Q: What surface does the binder cover on this viral histone-like protein from unclassified Bacteroides?

A: It covers several strands, their adjoining loops and part of a helix, a surface mixing hydrophobic and positively charged side chains.

Q: The target sequence is: MSVKFSAVPMKNPQKRDESPRYYALAQARSTVDINYIADEIAYSSSLTEGDVLNVLRGLIKITQKHLADGDIVSLGDFGTFQLAVSTKTPTDNEKDFTAQNINKAHIRFRPGVMLNEVTSSKHLTFEKTVTVKARREAEKKLREEKDSPEVKPTE

The starting binder, a 94-residue minibinder, is: GEEEIEELEEQLEEMGDAFYERIKETENKEEAEELFDQELDEIYDAVRDFLNENPGLSEEEQEEVHTLEQLEGIYIKIGLENRLEELEELAAQQ

A model of the two together, with the target as the first chain:
């Protein structure tokens, strides 16, 4: 049970004579979709998968509706959803600021206490790996070595 | 597919380069951090819009897109840290 990461080099464009430094890049193991989640919930309960899926889709619709009305949607220990807005053109005086000065809205999700526990060092183990691109190149190279006329296949 | 992902990569690169030019205009830490937060929002929106416009991407292609998002976040974070260092040095010269 570990979160995979790779170390990726990144140059500082304003310090071009310095060597790149390495930063963490999280690598997802897989995508778990809503149908899979519904099936897991149904398995551990008295609900059918279809019932669970209807509830989840209903949650999405109702959340959208309340966000569009400017509500904060709180799902307890899961977290909260809220709209935030950004400014396109700030003004010197409050009276001059109108909706035309708004750039766009963003949905902000803030994990709740229970969900956010996953980020605790007690619950996380990190495992270093190579990037997906690098792994594929290594696998391709290994196939080419196995098929090379100068290198016999290892049984 | 790959052509669209390459276009996204170019878009993100242009956005990051523009961020580096705009952050030079900031006069204090609070301004620089606000510009950085706004740029993170722009990156998120660009990736979200791309994924919505390309619903047929494989899991691998989606991972590549999220990789580009994380790399861009690092790129602009470096730019913020460079500017904060400059602003601190300027304040120390008074």
């Amino acid at each position: 049970m570990s979160v995979k990461f790779s170390a990726v080099p990144m140059k500082n464009p304003q310090k071009r004579d310095e060597s790149p430094r390495y930063y963490a890049l999280a690598q997802a193991r897989s995508t778990v979709d809503i149908n899979y989640i519904a099936d897991e919930i149904a398995y551990s309960s008295s609900l059918t998968e279809g019932d669970v899926l209807n509830v989840l889709r209903g949650l999405i619709k109702i959340t959208q509706k309340h966000l569009a009305d400017g509500d904060i949607v709180s799902l307890g220990d899961f977290g909260t959803f809220q709209l935030a807005v950004s400014t396109k053109t700030p003004t010197d005086n409050e009276k001059d600021f109108t909706a035309q000065n708004i750039n766009k809205a963003h949905i902000r999700f803030r994990p709740g206490v229970m969900l956010n526990e996953v980020t605790s060092s007690k619950h996380l183990t990190f495992e270093k790996t190579v990037t997906v691109k690098a792994r594929r190149e290594a696998e391709k190279k290994l196939r080419e070595e196995k098929d090379s006329p100068e290198v016999k296949p290892t049984e | 597919g790959e052509e669209e992902i390459e276009e996204l990569e170019e878009q993100l690169e242009e956005m990051g380069d523009a961020f580096y030019e705009r952050i030079k205009e900031t006069e204090n830490k609070e301004e620089a951090e606000e510009l950085f937060d706004q740029e993170l929002d722009e990156i998120y929106d660009a990736v979200r819009d791309f994924l919505n416009e390309n619903p047929g991407l494989s899991e691998e292609e989606q991972e590549e897109v999220h990789t580009l998002e994380q790399l861009e976040g690092i790129y602009i974070k470096i730019g913020l840290e460079n500017r904060l260092e400059e602003l601190e040095e300027l304040a120390a010269q008074q």

How are its substitutions judged?

A: Each design is compared with the parent, the best design so far. Structures and effects on binding are all computed predictions, not measurements.

Q: The first design is E63F, in the binder's third helix, where Glu63 only grazes the target's Val132. What happens?

A: Predicted affinity increases, and this becomes the parent. Phe63 rests against the target's Ala28, Arg29 and Ser30, probably covering surface that glutamate left unused. The binder's Glu59 also gains hydrogen bonds to Thr31, and its Glu60 a salt bridge to Arg135.

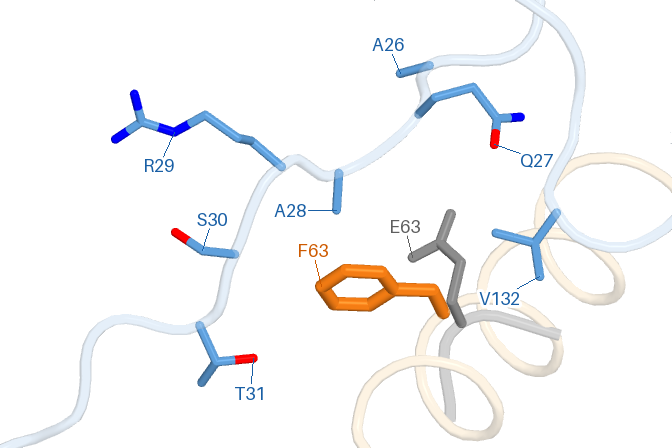
E63F is shown near target Ala28, Arg29, Ser30 and Val132, with the old side chain gray, the new one orange and target residues blue. Dashes in these pictures mark polar contacts in a single prediction; only those that persist from model to model count as bonds in the text.

Q: What about D41R, I74N and E85M together? Asp41, in the second helix, contacts the target's His106 and pairs with Arg108. In the third helix, Ile74 lies on target Met10 and Tyr23, and Glu85 pairs with Lys15.

A: The design ranks far worse and is dropped. No reliable bound structure emerges, so new contacts are unknown. Charge repulsion, a polar group on a hydrophobic patch and a lost salt bridge could each contribute.

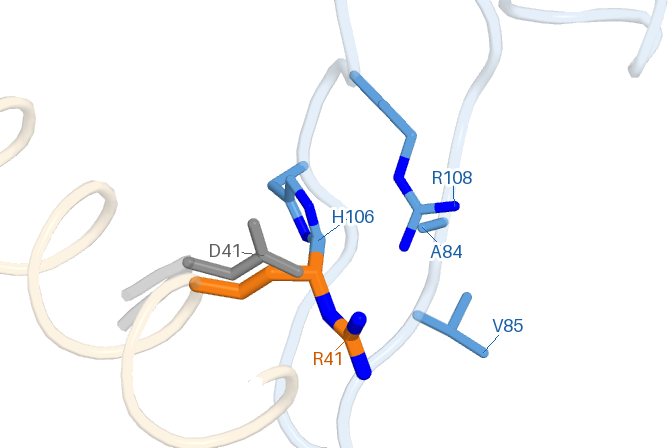
D41R is shown with target His106 and Arg108.

Q: And Y20Q, K24R and E59M? In the first helix, Tyr20 lies against the target's Pro13 and Gln14, and Lys24 brushes Gln14. Glu59 hydrogen-bonds to target Thr31.

A: Predicted affinity decreases, so the parent stays. Gln20 keeps only Pro13, Arg24 still just brushes Gln14, and Met59 finds no lasting partner. Hydrogen bonds form elsewhere, but the binder's Glu85 loses its salt bridge. Losing the tyrosine ring may matter, though the effects cannot be separated.

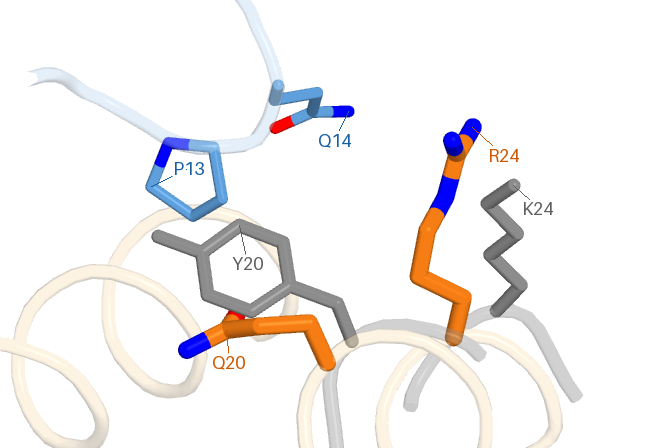
Y20Q and K24R are shown with target Pro13 and Gln14.

Q: Thr67, in the third helix, makes faint contact with the target's Leu25 and Gln27. How does T67D fare?

A: It ranks better and is carried forward. Asp67 sits against Leu25 and hydrogen-bonds to Gln27, while the binder's Glu64 gains contact with target Lys133. The carboxylate is a good hydrogen-bond acceptor, which probably suits the glutamine's amide.

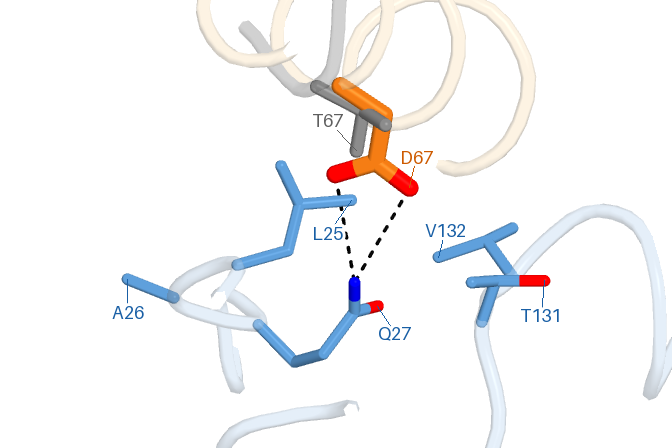
T67D is shown with target Leu25, Ala26 and Gln27.

Q: Nearby Glu60 forms salt bridges with the target's Arg135 and Arg136. What does E60L do?

A: Predicted affinity is about the same, and the parent is kept. Leu60 gives up the salt bridges and settles against target Val132. Hydrophobic contact may offset the lost charge pairing.

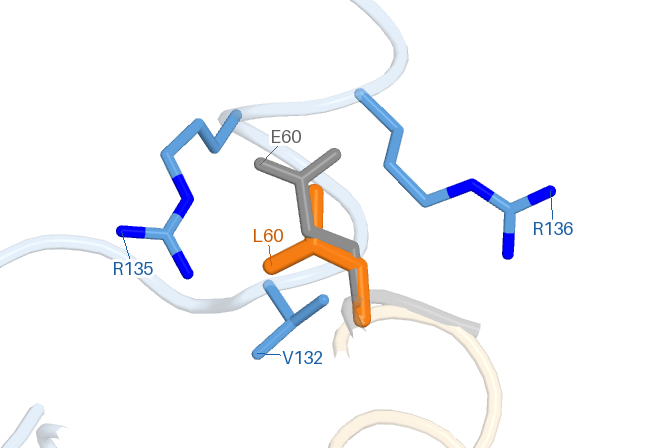
E60L is shown with target Val132, Arg135 and Arg136.

Q: What about I74F, where the isoleucine rests on the target's Met10 and Tyr23?

A: This design ranks worse and is set aside. Phe74 keeps both partners and reaches target Ala24 and Leu25, but the binder's Leu71 and Ile78 lose Met10. The bigger ring seems to disturb its neighbours' fit.

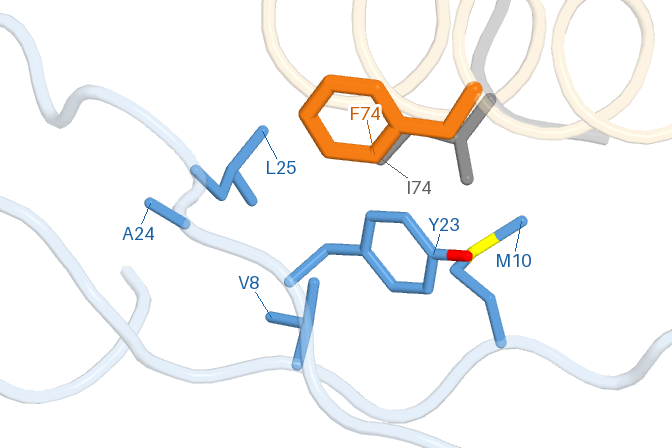
I74F is shown with target Met10, Tyr23, Ala24 and Leu25.

Q: Next come A18E, R48Q and E61D. Ala18 and Arg48, in the first and second helices, have no steady target contact. Glu61, in the third, skims the target's Arg136.

A: Predicted affinity increases, and all three pass into the new parent. Asp61 forms a salt bridge with Arg136, while Glu18 and Gln48 remain without partners. The binder's Asp45 now pairs with target Arg108, and Asp49 takes over Lys104 from Glu42 and Asp45. A more negative binder may suit this basic surface, but no single substitution can be credited.

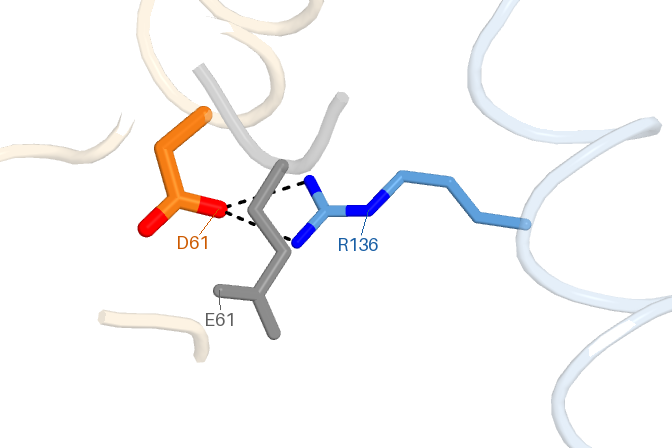
E61D is shown with target Arg136.

Q: Glu59 now lies against the target's Ser30 and Thr31, hydrogen-bonding to Thr31's side chain and backbone. What follows from E59S?

A: The ranking hardly moves, and the parent stands. Ser59 only just reaches Thr31, suggesting that those hydrogen bonds add little, perhaps because water serves as well.

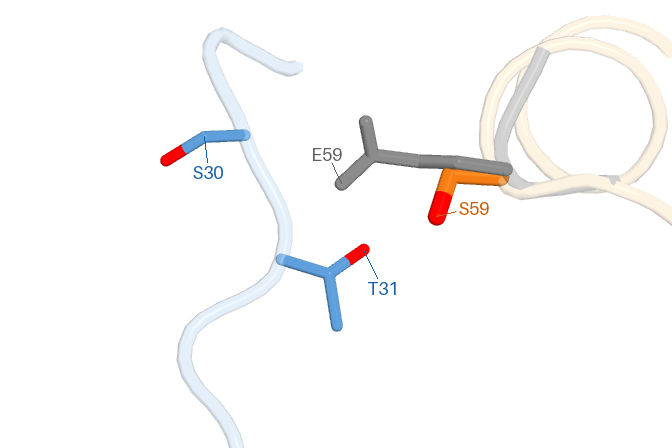
E59S is shown with target Ser30 and Thr31.

Q: And D67V, replacing the aspartate that contacts target Leu25 and hydrogen-bonds to Gln27?

A: Predicted affinity decreases, so Asp67 stays. Valine retains Leu25 but cannot make the hydrogen bond, and the binder's Phe63 and Glu64 lose contact with the target helix. Since threonine also ranks below aspartate, the Gln27 bond probably matters.

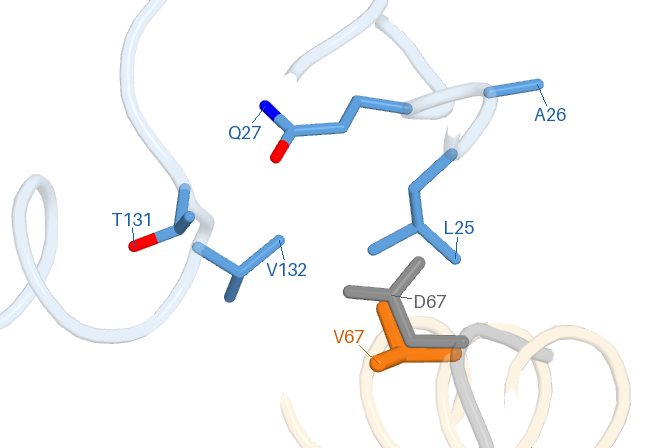
D67V is shown with target Leu25, Gln27 and Val132.

Q: In this parent, Asp41 rests against the target's Arg108 without a salt bridge. What about D41N?

A: Predicted affinity is essentially unchanged, and the substitution is not kept. Asn41 makes only slight contact with Arg108. The charge may be dispensable because the binder's Asp45 already pairs with that arginine.

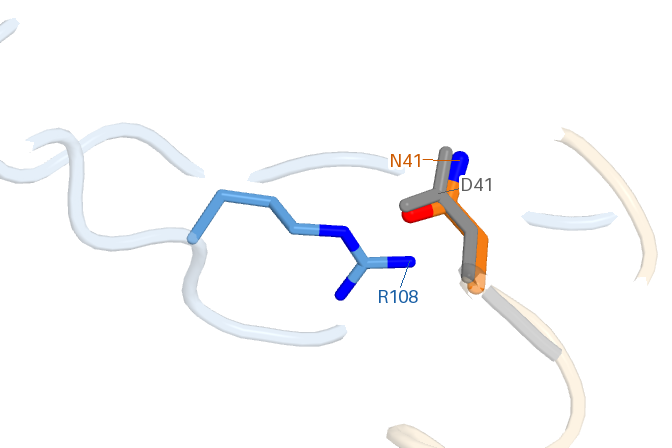
D41N is shown with target Arg108.

Q: How do E53F, E59D and E85A fare together? Glu53, in the second helix, grazes the target's Lys104, Glu59 bonds to Thr31, and Glu85 pairs with Lys15.

A: They rank worse and are discarded. Phe53 and Ala85 have no stable contacts, Asp59 hardly reaches Thr31, and the binder's Asp45 loses its bridge to Arg108. Since serine is tolerated at position 59, reduced charge pairing is a plausible cause, though not an isolated one.

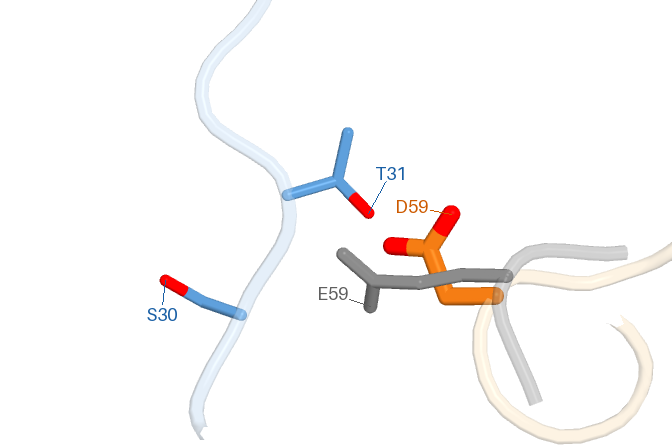
E59D is shown with target Ser30 and Thr31.

Q: What does I74F do in the current parent, where Ile74 still lies on target Met10 and Tyr23?

A: Predicted affinity decreases sharply, and isoleucine remains. The ring again reaches target Ala24 and Leu25. This time the binder's Asp45 loses His106 and Arg108, and its Gln70 no longer rests on Ala26. The extra bulk may shift the binder across the strands.

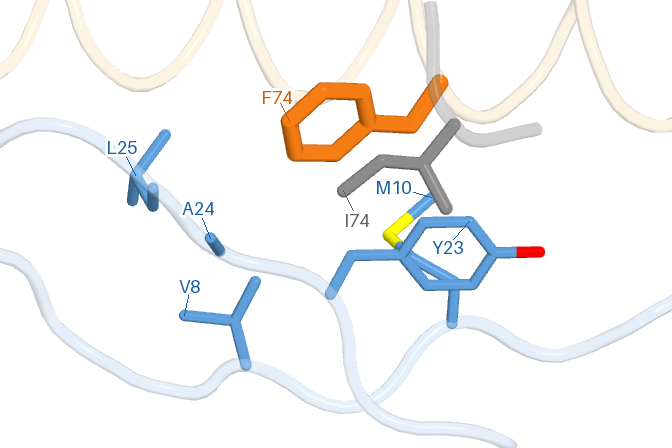
I74F is shown with target Val8, Met10, Tyr23 and Leu25.

Q: Asp61 has a salt bridge to the target's Arg136. What happens with D61Y?

A: It ranks level with the parent, which is retained. Tyr61 only brushes Arg136, and the binder's Glu60 loses its bridge to Arg135 but also its closeness to the like-charged Glu139. These shifts may balance, and Asp61's salt bridge appears optional.

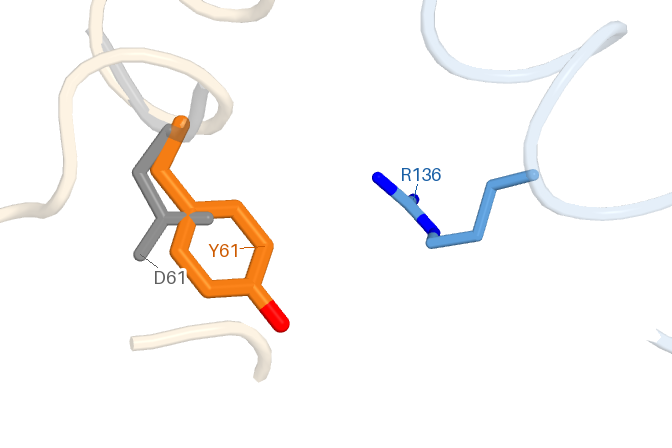
D61Y is shown with target Arg136.

Q: And Y75W, where the third helix's tyrosine rests on target Pro13?

A: There is no clear change in predicted affinity, so Tyr75 stays. Trp75 keeps Pro13 and adds target Met10, but the binder's Leu71 loses Met10. The larger ring probably just redistributes the packing.

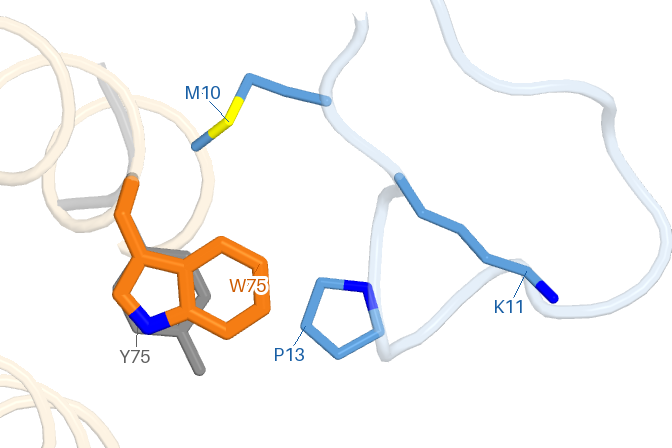
Y75W is shown with target Met10, Lys11 and Pro13.

Q: Phe63 now lies against the target's Ala28, Ser30 and Val132. What about F63M?

A: The design ranks worse, leaving the parent in place. Met63 touches the same residues, so the contacts do not explain the difference. A flat, rigid ring may fit better than a flexible chain.

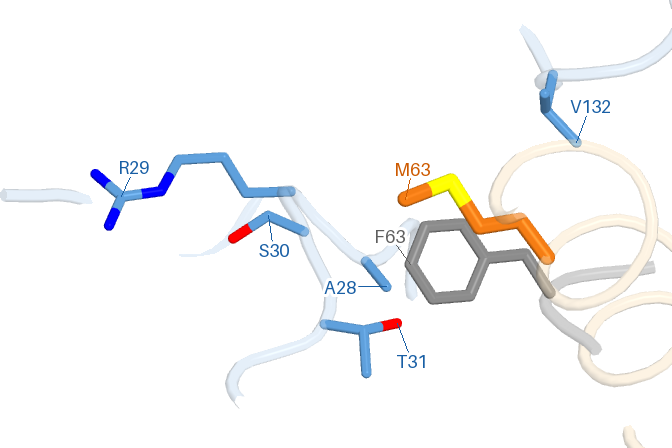
F63M is shown with target Ala28, Ser30 and Val132.

Q: Which design is best overall?

A: The one carrying A18E, R48Q, E61D, E63F and T67D. It ranks far better than the start, with a confidently predicted interface.

Its sequence is: GEEEIEELEEQLEEMGDEFYERIKETENKEEAEELFDQELDEIYDAVQDFLNENPGLSEEDQFEVHDLEQLEGIYIKIGLENRLEELEELAAQQ

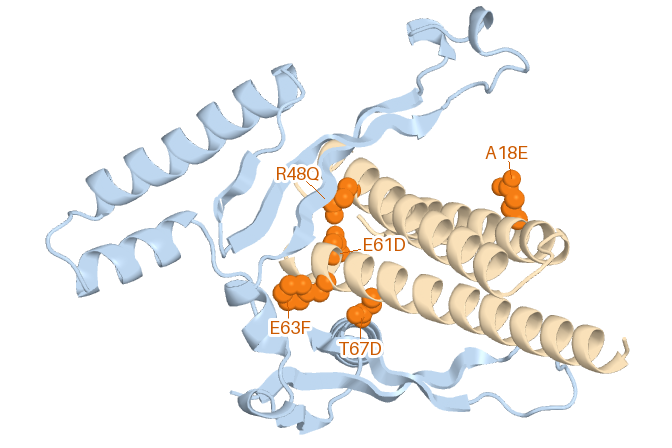
The final complex is shown with the target pale blue, the binder pale orange and side chains that differ from the start as orange spheres.

Q: What does this target want from a binder?

A: The predictions favor a third helix with an aromatic ring at 63, against the target's Ala28, Ser30 and Val132, and an aspartate at 67 to hydrogen-bond with Gln27. They favor isoleucine at 74, on target Met10 and Tyr23, flanked by the binder's Leu71 and Ile78. Either tyrosine or tryptophan at 75 can cover target Pro13.

Around these, the binder's Asp45, Asp49, Glu64 and Glu85 pair with basic target residues, though none is tested alone. Positions 41, 59, 60 and 61 each tolerate an uncharged replacement. The predictions argue against phenylalanine at 74, valine at 67, methionine at 63 and, less certainly, removing several negative charges at once.